Side chains at the interface of a minibinder and a tail assembly protein

Our target is a tail assembly protein, or possibly one domain of it: MSVVVIQSNNIIPIDFGQFELQFQISDDNLVKREEHLNAVMDVGDKAKELKDSESLPLVKEVCQKAFDDLFGPEAFEKVYALSGNSAMETASMLLQALNGVIIEYRKRVEASNDSFTKYLK

Our starting binder is: MKETLKAGLKDIEDDEDMKEIFEKFLKEVEEREDYDEQSLVNIAIELFQKDPKAKSPGRRFSNMIYFIKIIQKYLDEEAEEDKKKRKR

In silico complex, binder last:
């Protein structure tokens, strides 16, 4: 009796309304997601005591690095334009995306484990 | 789930800005019965983004991140309790 190997869906789509970005599930991208989330949090710590003229460029920069690294070289430009050139709105969308992909990834992993365990009785 | 979220008020009770927004979040959640985890995070982000009492963009950003950490913490704890139930 042969063993069947099934390839899992390794893409999580992120719907921005007017366009979609795709998060590829890979070890490298899961690590990059965590690193960018940490970088965003570090900017958050710095920004709370800064003037708007200082905090907005920092927020914009960290969002650009995250979007372009995870989703490709035009990703930030698309999201920033969608937001009306708002660093804060772009940051909101980035955080929703980064948290959404890890929540969906965990759901897919748990669903797979539960199904497998259930059938091994 | 509501009990896990209400416990979050303990973690922020010393922060008046965070407490006020978290109470608005709890009201929103209590008025709806069907929430998934992503919806909870998204609602929290929206409330902080729309806060009319915003002191500065940097302060609002910092508060939003901290609140997301609190929500994620309680969702992770709830998942941990579910795993313990299955182990028994």
């Amino acid at each position: 009796m042969s063993v069947v190997v099934i390839q899992s869906n390794n893409i999580i789509p992120i719907d921005f309304g007017q366009f979609e970005l795709q998060f590829q599930i890979s070890d490298d991208n899961l690590v990059k997601r965590e690193e960018h989330l940490n970088a965003v949090m570090d900017v958050g710590d710095k920004a709370k005591e800064l003037k708007d003229s200082e905090s907005l460029p920092l927020v914009k920069e960290v969002c650009q690095k995250a979007f372009d690294d995870l989703f490709g070289p035009e990703a930030f430009e698309k999201v920033y334009a969608l937001s009306g050139n708002s660093a804060m709105e772009t940051a909101s969308m980035l955080l929703q995306a980064l948290n959404g992909v890890i929540i969906e990834y965990r759901k897919r992993v748990e669903a797979s484990n539960d199904s497998f365990t259930k059938y091994l009785k | 789930m509501k009990e896990t979220l209400k416990a979050g008020l303990k973690d922020i009770e010393d922060d008046e800005d965070m407490k006020e927004i978290f109470e608005k979040f709890l009201k929103e959640v209590e008025e709806r019965e069907d929430y998934d985890e992503q919806s909870l995070v998204n609602i929290a982000i929206e409330l902080f983004q729309k806060d009319p009492k915003a002191k500065s963009p940097g302060r609002r950003f910092s508060n939003m991140i901290y609140f997301i950490k609190i929500i994620q913490k309680y969702l992770d704890e709830e998942a941990e309790e579910d795993k313990k139930k299955r182990k028994r």

Every structure and every verdict on binding here comes from computation, not from measurement.

1. With E37D and P57D, the binder is expected to bind about as tightly as the starting design. At binder position 37, in helix 3, the shorter Asp still rests against the target's Ile103. In helix 4, Pro57 lies against the target's Asp52, Leu56 and Met88. Asp57 adds a backbone hydrogen bond to Asp52, but loses Leu56 and brings two negative charges together, so gain and cost may cancel. The starting design remains the parent, the best so far, on which we build each variant.

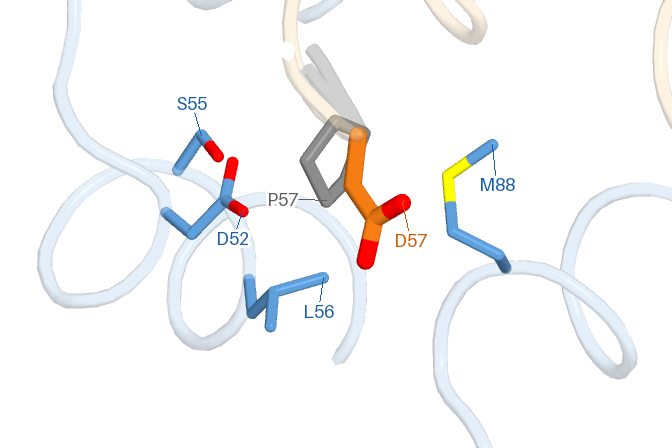
The P57D swap beside target Asp52, Ser55, Leu56 and Met88, with the old side chain in gray, the new one in orange and the target's residues in blue. Throughout, dashed lines are the polar contacts of just the one model drawn; the text follows the consensus of the predictions, so the two can differ.

2. According to the prediction, Q38L and M64S make the binder worse at holding the target. In the parent, Gln38 of helix 3 only grazes the target's Gly100 and Ile103, while Met64 of helix 4 leans on its Leu95. The variant has no reliable pose to inspect. Trading a long, oily methionine for a small, polar serine plausibly gives up useful packing, but we cannot separate the two swaps. We keep the parent.

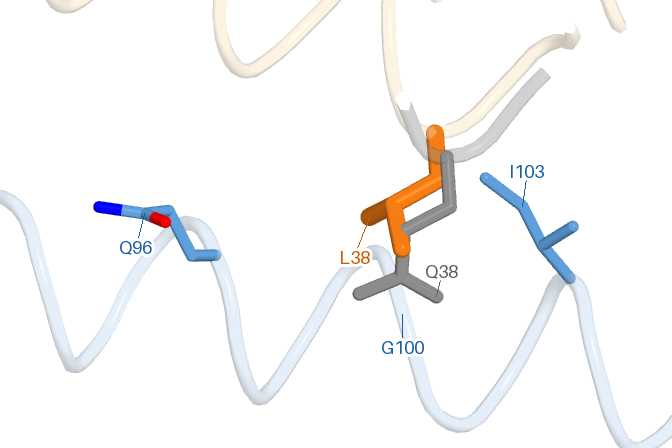
The Q38L swap with target Gln96, Gly100 and Ile103.

3. In the model, D36A with Q49N seems to leave affinity intact. Binder position 36 sits in a loop and makes no lasting contact as either Asp or Ala. Gln49, in helix 3, brushes the target's Met88, Glu89 and Ser92, and the shorter Asn falls out of steady reach. Such light touches apparently contribute little, and the parent stays.

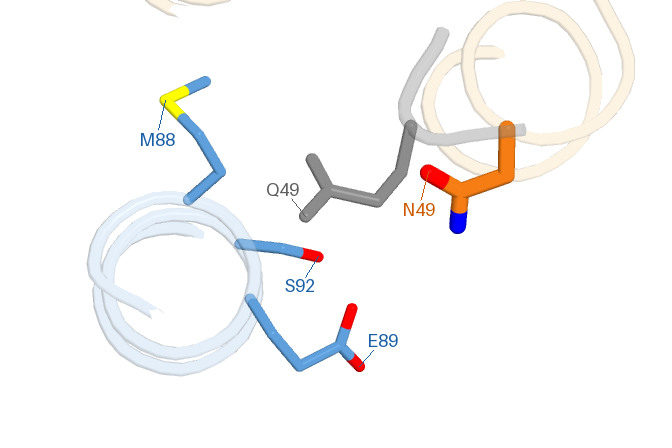
The Q49N swap with target Met88, Glu89 and Ser92.

4. Under the F61Y variant, interaction with the target is predicted to be essentially unaffected. The binder's Phe61, in helix 4, nestles in a largely nonpolar pocket formed by the target's Val40, Val43, Gly44, Val59, Met88 and Ala91. Tyrosine keeps most of this packing, and hydrogen-bonds to the backbone of Val40. That bond may simply repay the cost of taking a hydroxyl out of water. We stay with Phe.

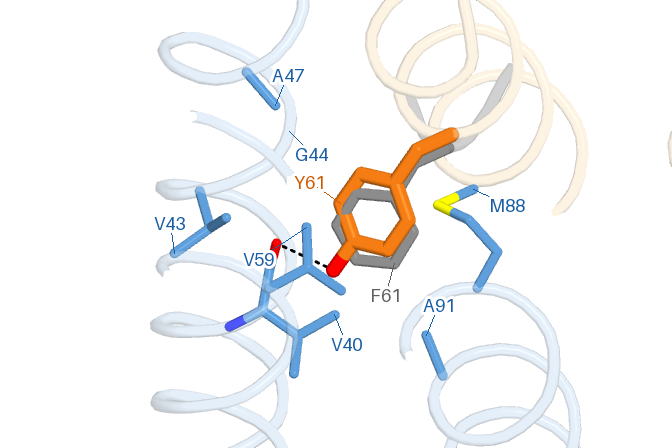
The F61Y swap among target Val40, Val43, Gly44, Ala47, Val59, Met88 and Ala91.

5. With S62N and M64A, the binder is expected to bind less tightly. Both sit in helix 4, where Ser62 hydrogen-bonds to the backbone of the target's Gly44 and touches Lys48, and Met64 covers target Leu95. The model cannot place this variant with confidence. Shortening Met64 has now accompanied a predicted loss twice, which casts suspicion on it, though each time it comes with another swap. The parent stands.

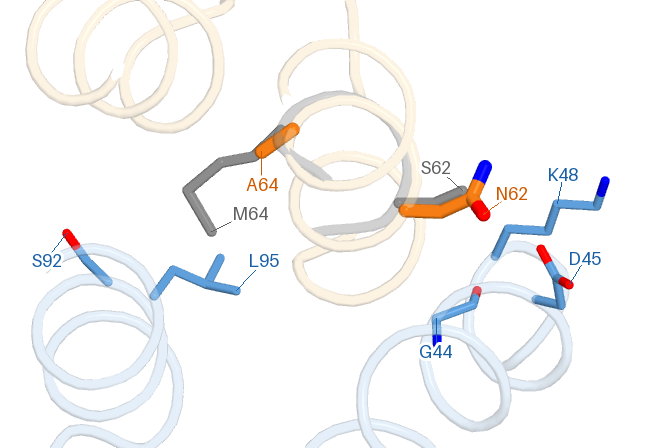
The S62N and M64A swaps with target Gly44, Asp45, Lys48, Ser92 and Leu95.

6. According to the prediction, R59Q makes the binder no better or worse at holding the target. Arg59, in helix 4, skims the target's Ala47 and Lys48, and Gln skims only Lys48. Elsewhere, binder Gln49 picks up a hydrogen bond to target Ser92. Removing a positive charge near a lysine might sound helpful, but the contact is perhaps too faint to matter. We leave this swap behind.

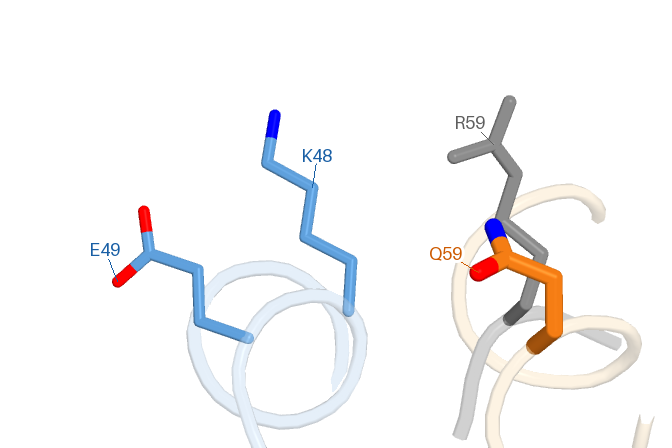
The R59Q swap with target Lys48 and Glu49.

7. Q38H seems to leave the predicted affinity where it was. The binder's Gln38 has only a glancing encounter with the target's Gly100 and Ile103, whereas the histidine ring settles against both and against Gln96. So more contact does not automatically earn a better prediction, and the parent is unchanged.

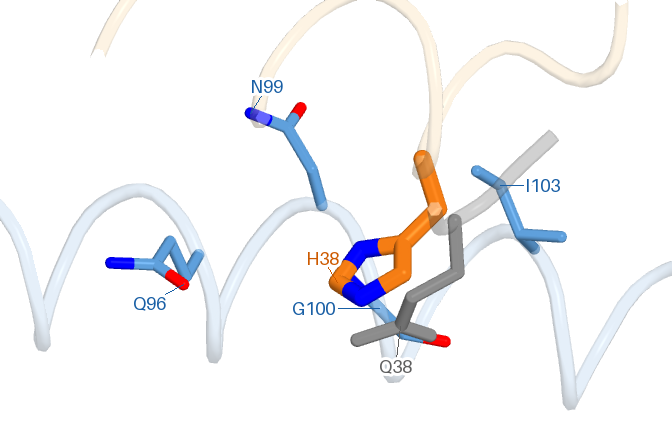
The Q38H swap with target Gln96, Asn99, Gly100 and Ile103.

8. Under the variant carrying V41L and S62F, the modelled interaction is about as favourable as before. In binder helix 3, Leu41 meets the target's Asn99 just as Val41 does. Phe62 gives up serine's hydrogen bond and instead lies across the target's Gly44, Asp45 and Lys48. There is evidently room for a ring here, and its packing may make up for the missing bond. Neither swap is kept.

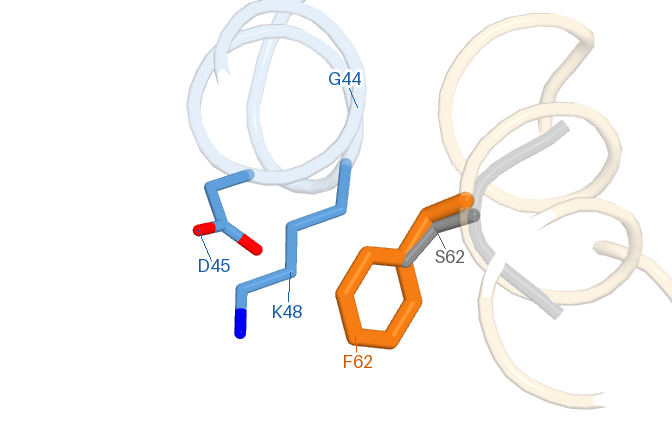
The S62F swap with target Gly44, Asp45 and Lys48.

9. With P57K, the binder is expected to bind more tightly. Lys57 retains proline's contacts with the target's Asp52, Leu56 and Met88, and adds a backbone hydrogen bond to Asp52. Binder Gln49 also bonds to target Ser92. Recall that Asp57 makes a backbone bond too, with no overall gain in its variant. The likely difference is that lysine is long enough to keep touching Leu56 and is positive beside an acidic residue, although no salt bridge appears. This variant becomes the parent.

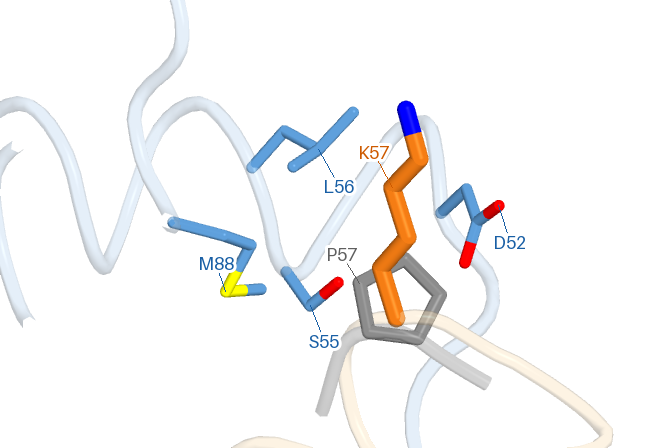
The P57K swap with target Asp52, Ser55, Leu56 and Met88.

10. According to the prediction, R59K and I71F make the binder better at holding the target. In this parent, Arg59 presses against the target's Lys48, positive against positive, while Lys59 only just reaches Ala47 and Lys48. Farther along helix 4, Ile71 has no steady partner, but the larger Phe reaches target Asn99 and Ile103. Binder Ile45 also gains target Leu95, and binder Glu46 takes over from Gln49 in bonding to Ser92, despite nearing the target's Glu89. Eased repulsion, added packing or both could be responsible, and we carry both swaps forward.

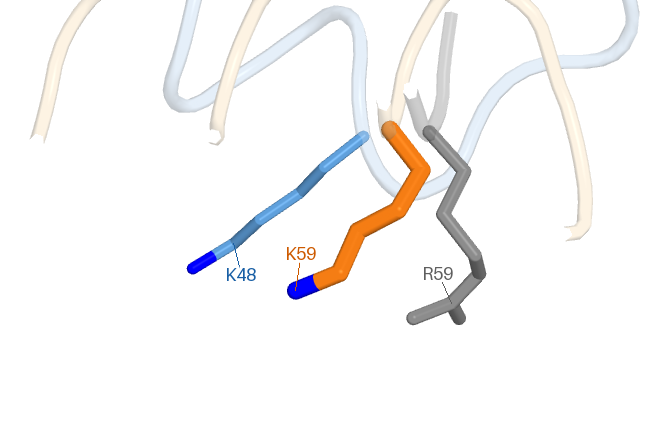
The R59K swap beside target Lys48.

11. In the model, Q72L with A79E seems to diminish affinity. Both lie in helix 4. Position 72 touches the target only lightly either way, with Gln near Arg33, Leu37, Asn99 and Ile102, and Leu near Leu37, Met41 and Asn99. Ala79 grazes target Arg106, but Glu79 ends up close to target Glu110. That repulsion is a plausible cost, as is the loss of binder Glu46's bond to Ser92, though neither swap is tested alone. We keep the parent.

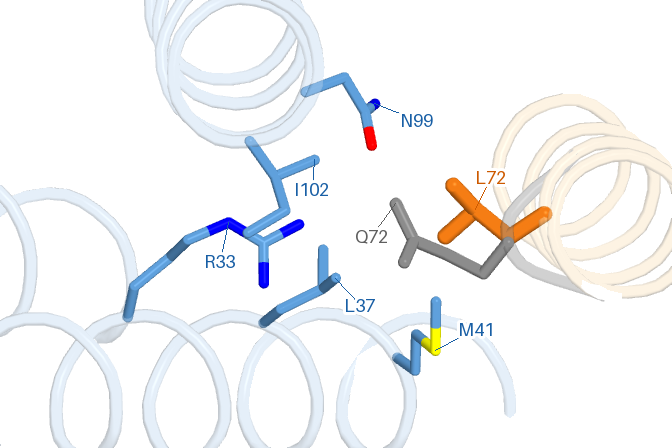
The Q72L swap with target Arg33, Leu37, Met41, Asn99 and Ile102.

12. Under the F61D variant, interaction with the target is predicted to be strongly disfavoured. The parent's Phe61 fills the pocket lined by the target's Val40, Val43, Gly44, Val59, Met88 and Ala91, and with Asp no convincing pose emerges. A short, charged side chain would leave that space unfilled and be costly to bury. Since tyrosine is tolerated, we can infer that the pocket wants a large, mostly nonpolar occupant. Phe61 stays.

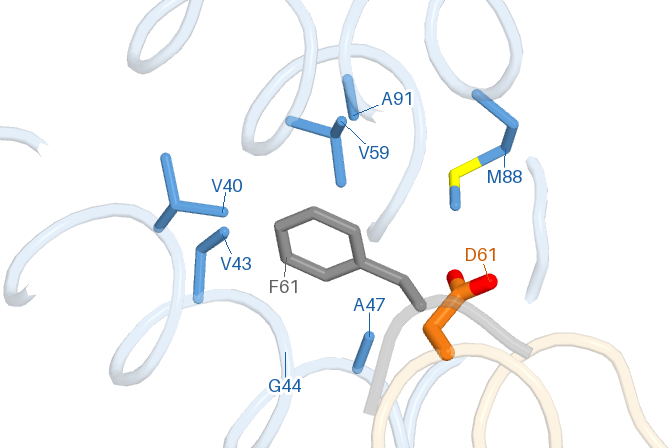
The F61D swap among target Val40, Val43, Gly44, Ala47, Val59, Met88 and Ala91.

13. With Q38R and I65T, the binder is expected to bind far less tightly. In the parent, Gln38 now rests on the target's Gly100 and Ile103, and Ile65, a helical turn from Phe61, covers target Val40, Met41 and Leu95. The variant's placement is too uncertain to read. Threonine would offer that greasy patch a smaller, more polar partner, and arginine would bring bulk and charge to position 38. Either could hurt, and both are dropped.

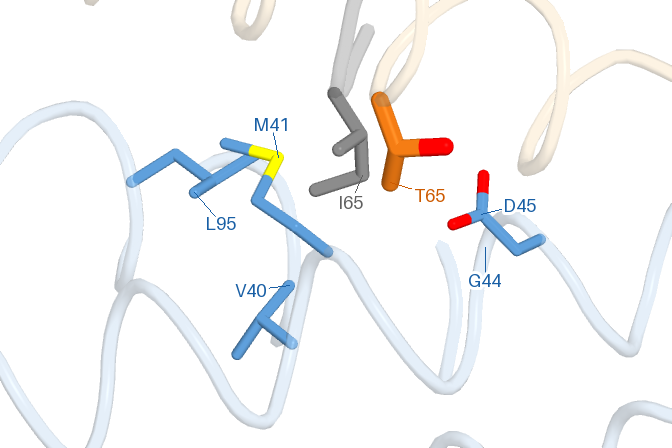
The I65T swap with target Val40, Met41, Gly44, Asp45 and Leu95.

14. According to the prediction, N42Y neither strengthens nor weakens the binder's hold. Asn and Tyr at this helix 3 position both lie against the target's Gln96. Around them, contacts are traded: binder Gln49 and Gln72 gain hydrogen bonds to target Ser92 and Arg33, while binder Ile45 slips off Ser92 and Leu95. The ring seems to bring no net benefit, so the parent stays.

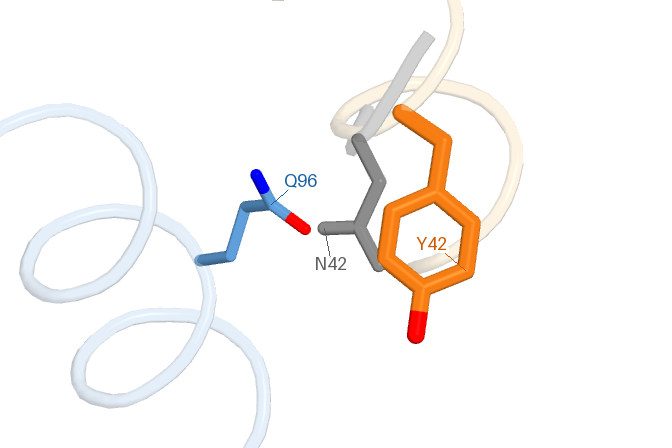
The N42Y swap beside target Gln96.

15. I45N seems to diminish the predicted affinity. Ile45, in binder helix 3, spans the target's Ser92, Leu95 and Gln96, whereas Asn keeps only Gln96. Binder Gln38 and Asn42 also lose their packing against target Gly100 and Gln96, respectively. A polar amide is a poor partner for leucine, and the isoleucine probably helps seat this whole stretch of helix. We retain Ile45.

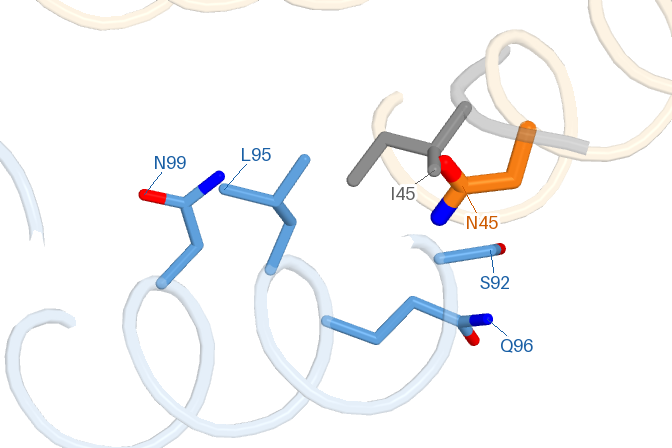
The I45N swap with target Ser92, Leu95, Gln96 and Asn99.

16. Under the variant with E37N and Y66Q, interaction with the target is predicted to be favoured. Glu37 hardly reaches the target's Ile103 in this parent, while the neutral Asn sits against it. Position 66, in helix 4, has no steady contact as Tyr or Gln. Elsewhere, binder Ile65 gains target Gly44 and binder Arg86 gains target Glu110, while binder Glu46 leaves both Glu89 and its bond to Ser92. These scattered changes do not tell us which swap matters. Both go into the new parent.

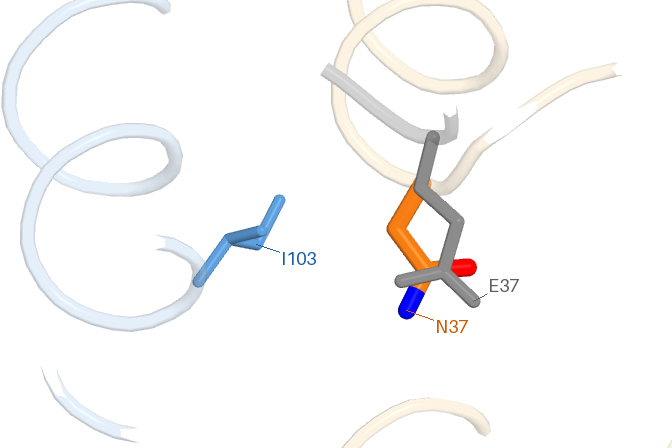
The E37N swap beside target Ile103.

17. With G58Y and K69S, the binder is expected to bind much less tightly. Gly58, in helix 4, lies just within reach of the target's Ala47, Lys48, Asp52, Ser55 and Met88, so a tyrosine may well not fit. Lys69 rests on target Met41 and forms a salt bridge with Asp45, which serine cannot reproduce. With no trustworthy pose for the variant, crowding and the lost charge pair both remain candidates. The parent stands.

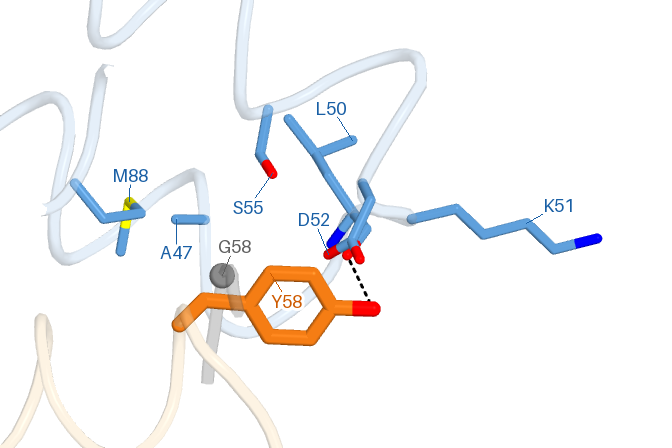
The G58Y swap with target Ala47, Leu50, Lys51, Asp52, Ser55 and Met88.

18. According to the prediction, I68T makes the binder better at holding the target. Ile68, in helix 4, sits against the target's Leu95, while the smaller Thr only brushes Leu37, Met41, Leu95 and Asn99. Binder Ser62 and Ile65 lose their contacts with target Gly44, but binder Glu46 now hydrogen-bonds to Ser92 and Gln96, even though it is near Glu89 again. The local contacts do not explain the gain; perhaps a smaller side chain lets the helices settle differently. This variant becomes the parent.

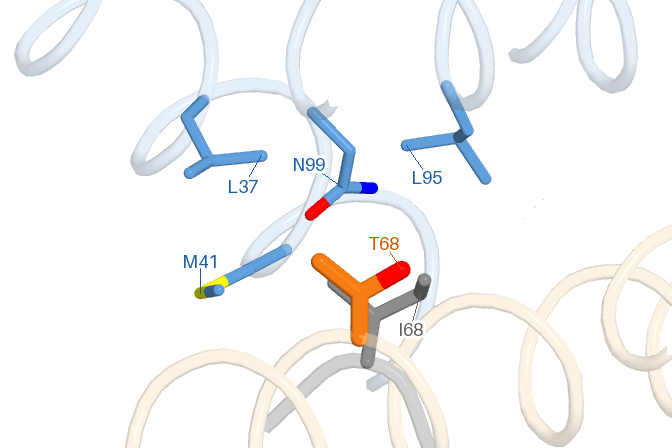
The I68T swap with target Leu37, Met41, Leu95 and Asn99.

19. In the model, K59F seems to diminish affinity sharply. Lys59 only skims the target's Ala47 and Lys48, and Phe finds no steady contact at all, yet the whole binder shifts. Binder Gln38 and Asn42 let go of target Gln96, and binder Val41 moves from Asn99 to Ile103. New bonds from binder Gln49 to Ser92 and from binder Arg60 to Glu89 apparently do not compensate. Arg, Gln and Lys are all tolerated here, suggesting a preference for a flexible, polar side chain, though the contacts do not show why the pose moves. We keep Lys59.

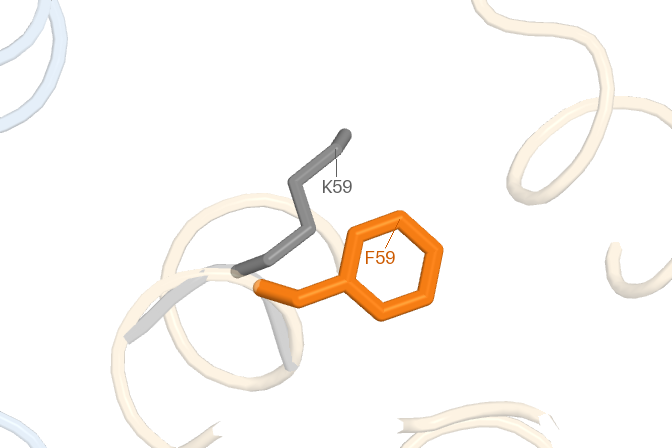
The K59F swap, with the old binder laid onto the new pose and no target residue close enough to be drawn.

The best design overall is the parent from variant 18, which carries E37N, P57K, R59K, Y66Q, I68T and I71F. It has a confidently modelled interface and is predicted to bind far better than the starting design.

Here is its sequence: MKETLKAGLKDIEDDEDMKEIFEKFLKEVEEREDYDNQSLVNIAIELFQKDPKAKSKGKRFSNMIQFTKIFQKYLDEEAEEDKKKRKR

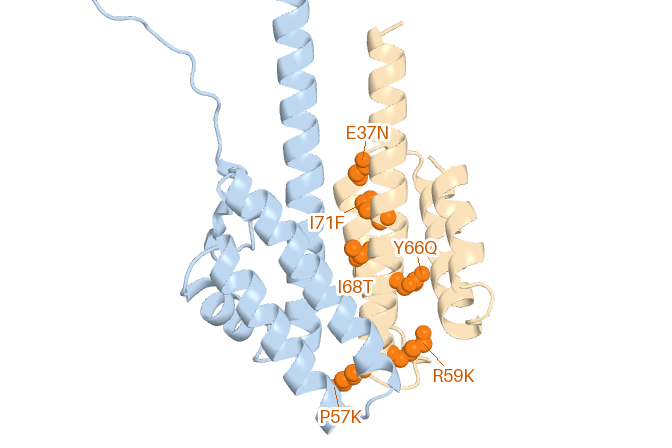
The whole final complex, with the target in pale blue, the binder in pale orange and the side chains that differ from the start as orange spheres.

So what does this target want from a binder? Above all, the predictions favour nonpolar side chains from helices 3 and 4 against its hydrophobic surface. Binder position 61 needs a large ring, Phe or Tyr, for the pocket between target Val40 and Met88, and position 45 does better with Ile than Asn against Leu95. Binder Met64 and Ile65 also cover Leu95 and look worth keeping, although that evidence comes from paired swaps.

Around this core, the predictions favour Lys at binder position 57, beside target Asp52, and the smaller Thr at 68. In the final model, binder Gln38 and Glu46 hydrogen-bond to target Gln96, with Glu46 also reaching Ser92. Binder Lys69 pairs with target Asp45, and binder Arg86 with Glu110 and Asp114. Asn37, Lys59, Gln66 and Phe71 arrive in successful pairs, so their individual worth is unknown, and Phe71 is no longer among the final model's clear contacts.

The predictions argue against a charge at binder position 61, a small polar residue at 45 and Phe at 59. More tentatively, they discourage shrinking Met64, Ile65 or Lys69, adding bulk at Gly58, and placing another acid near the target's Glu110. Larger side chains at binder positions 42 and 62 seem tolerated, but bring no predicted gain.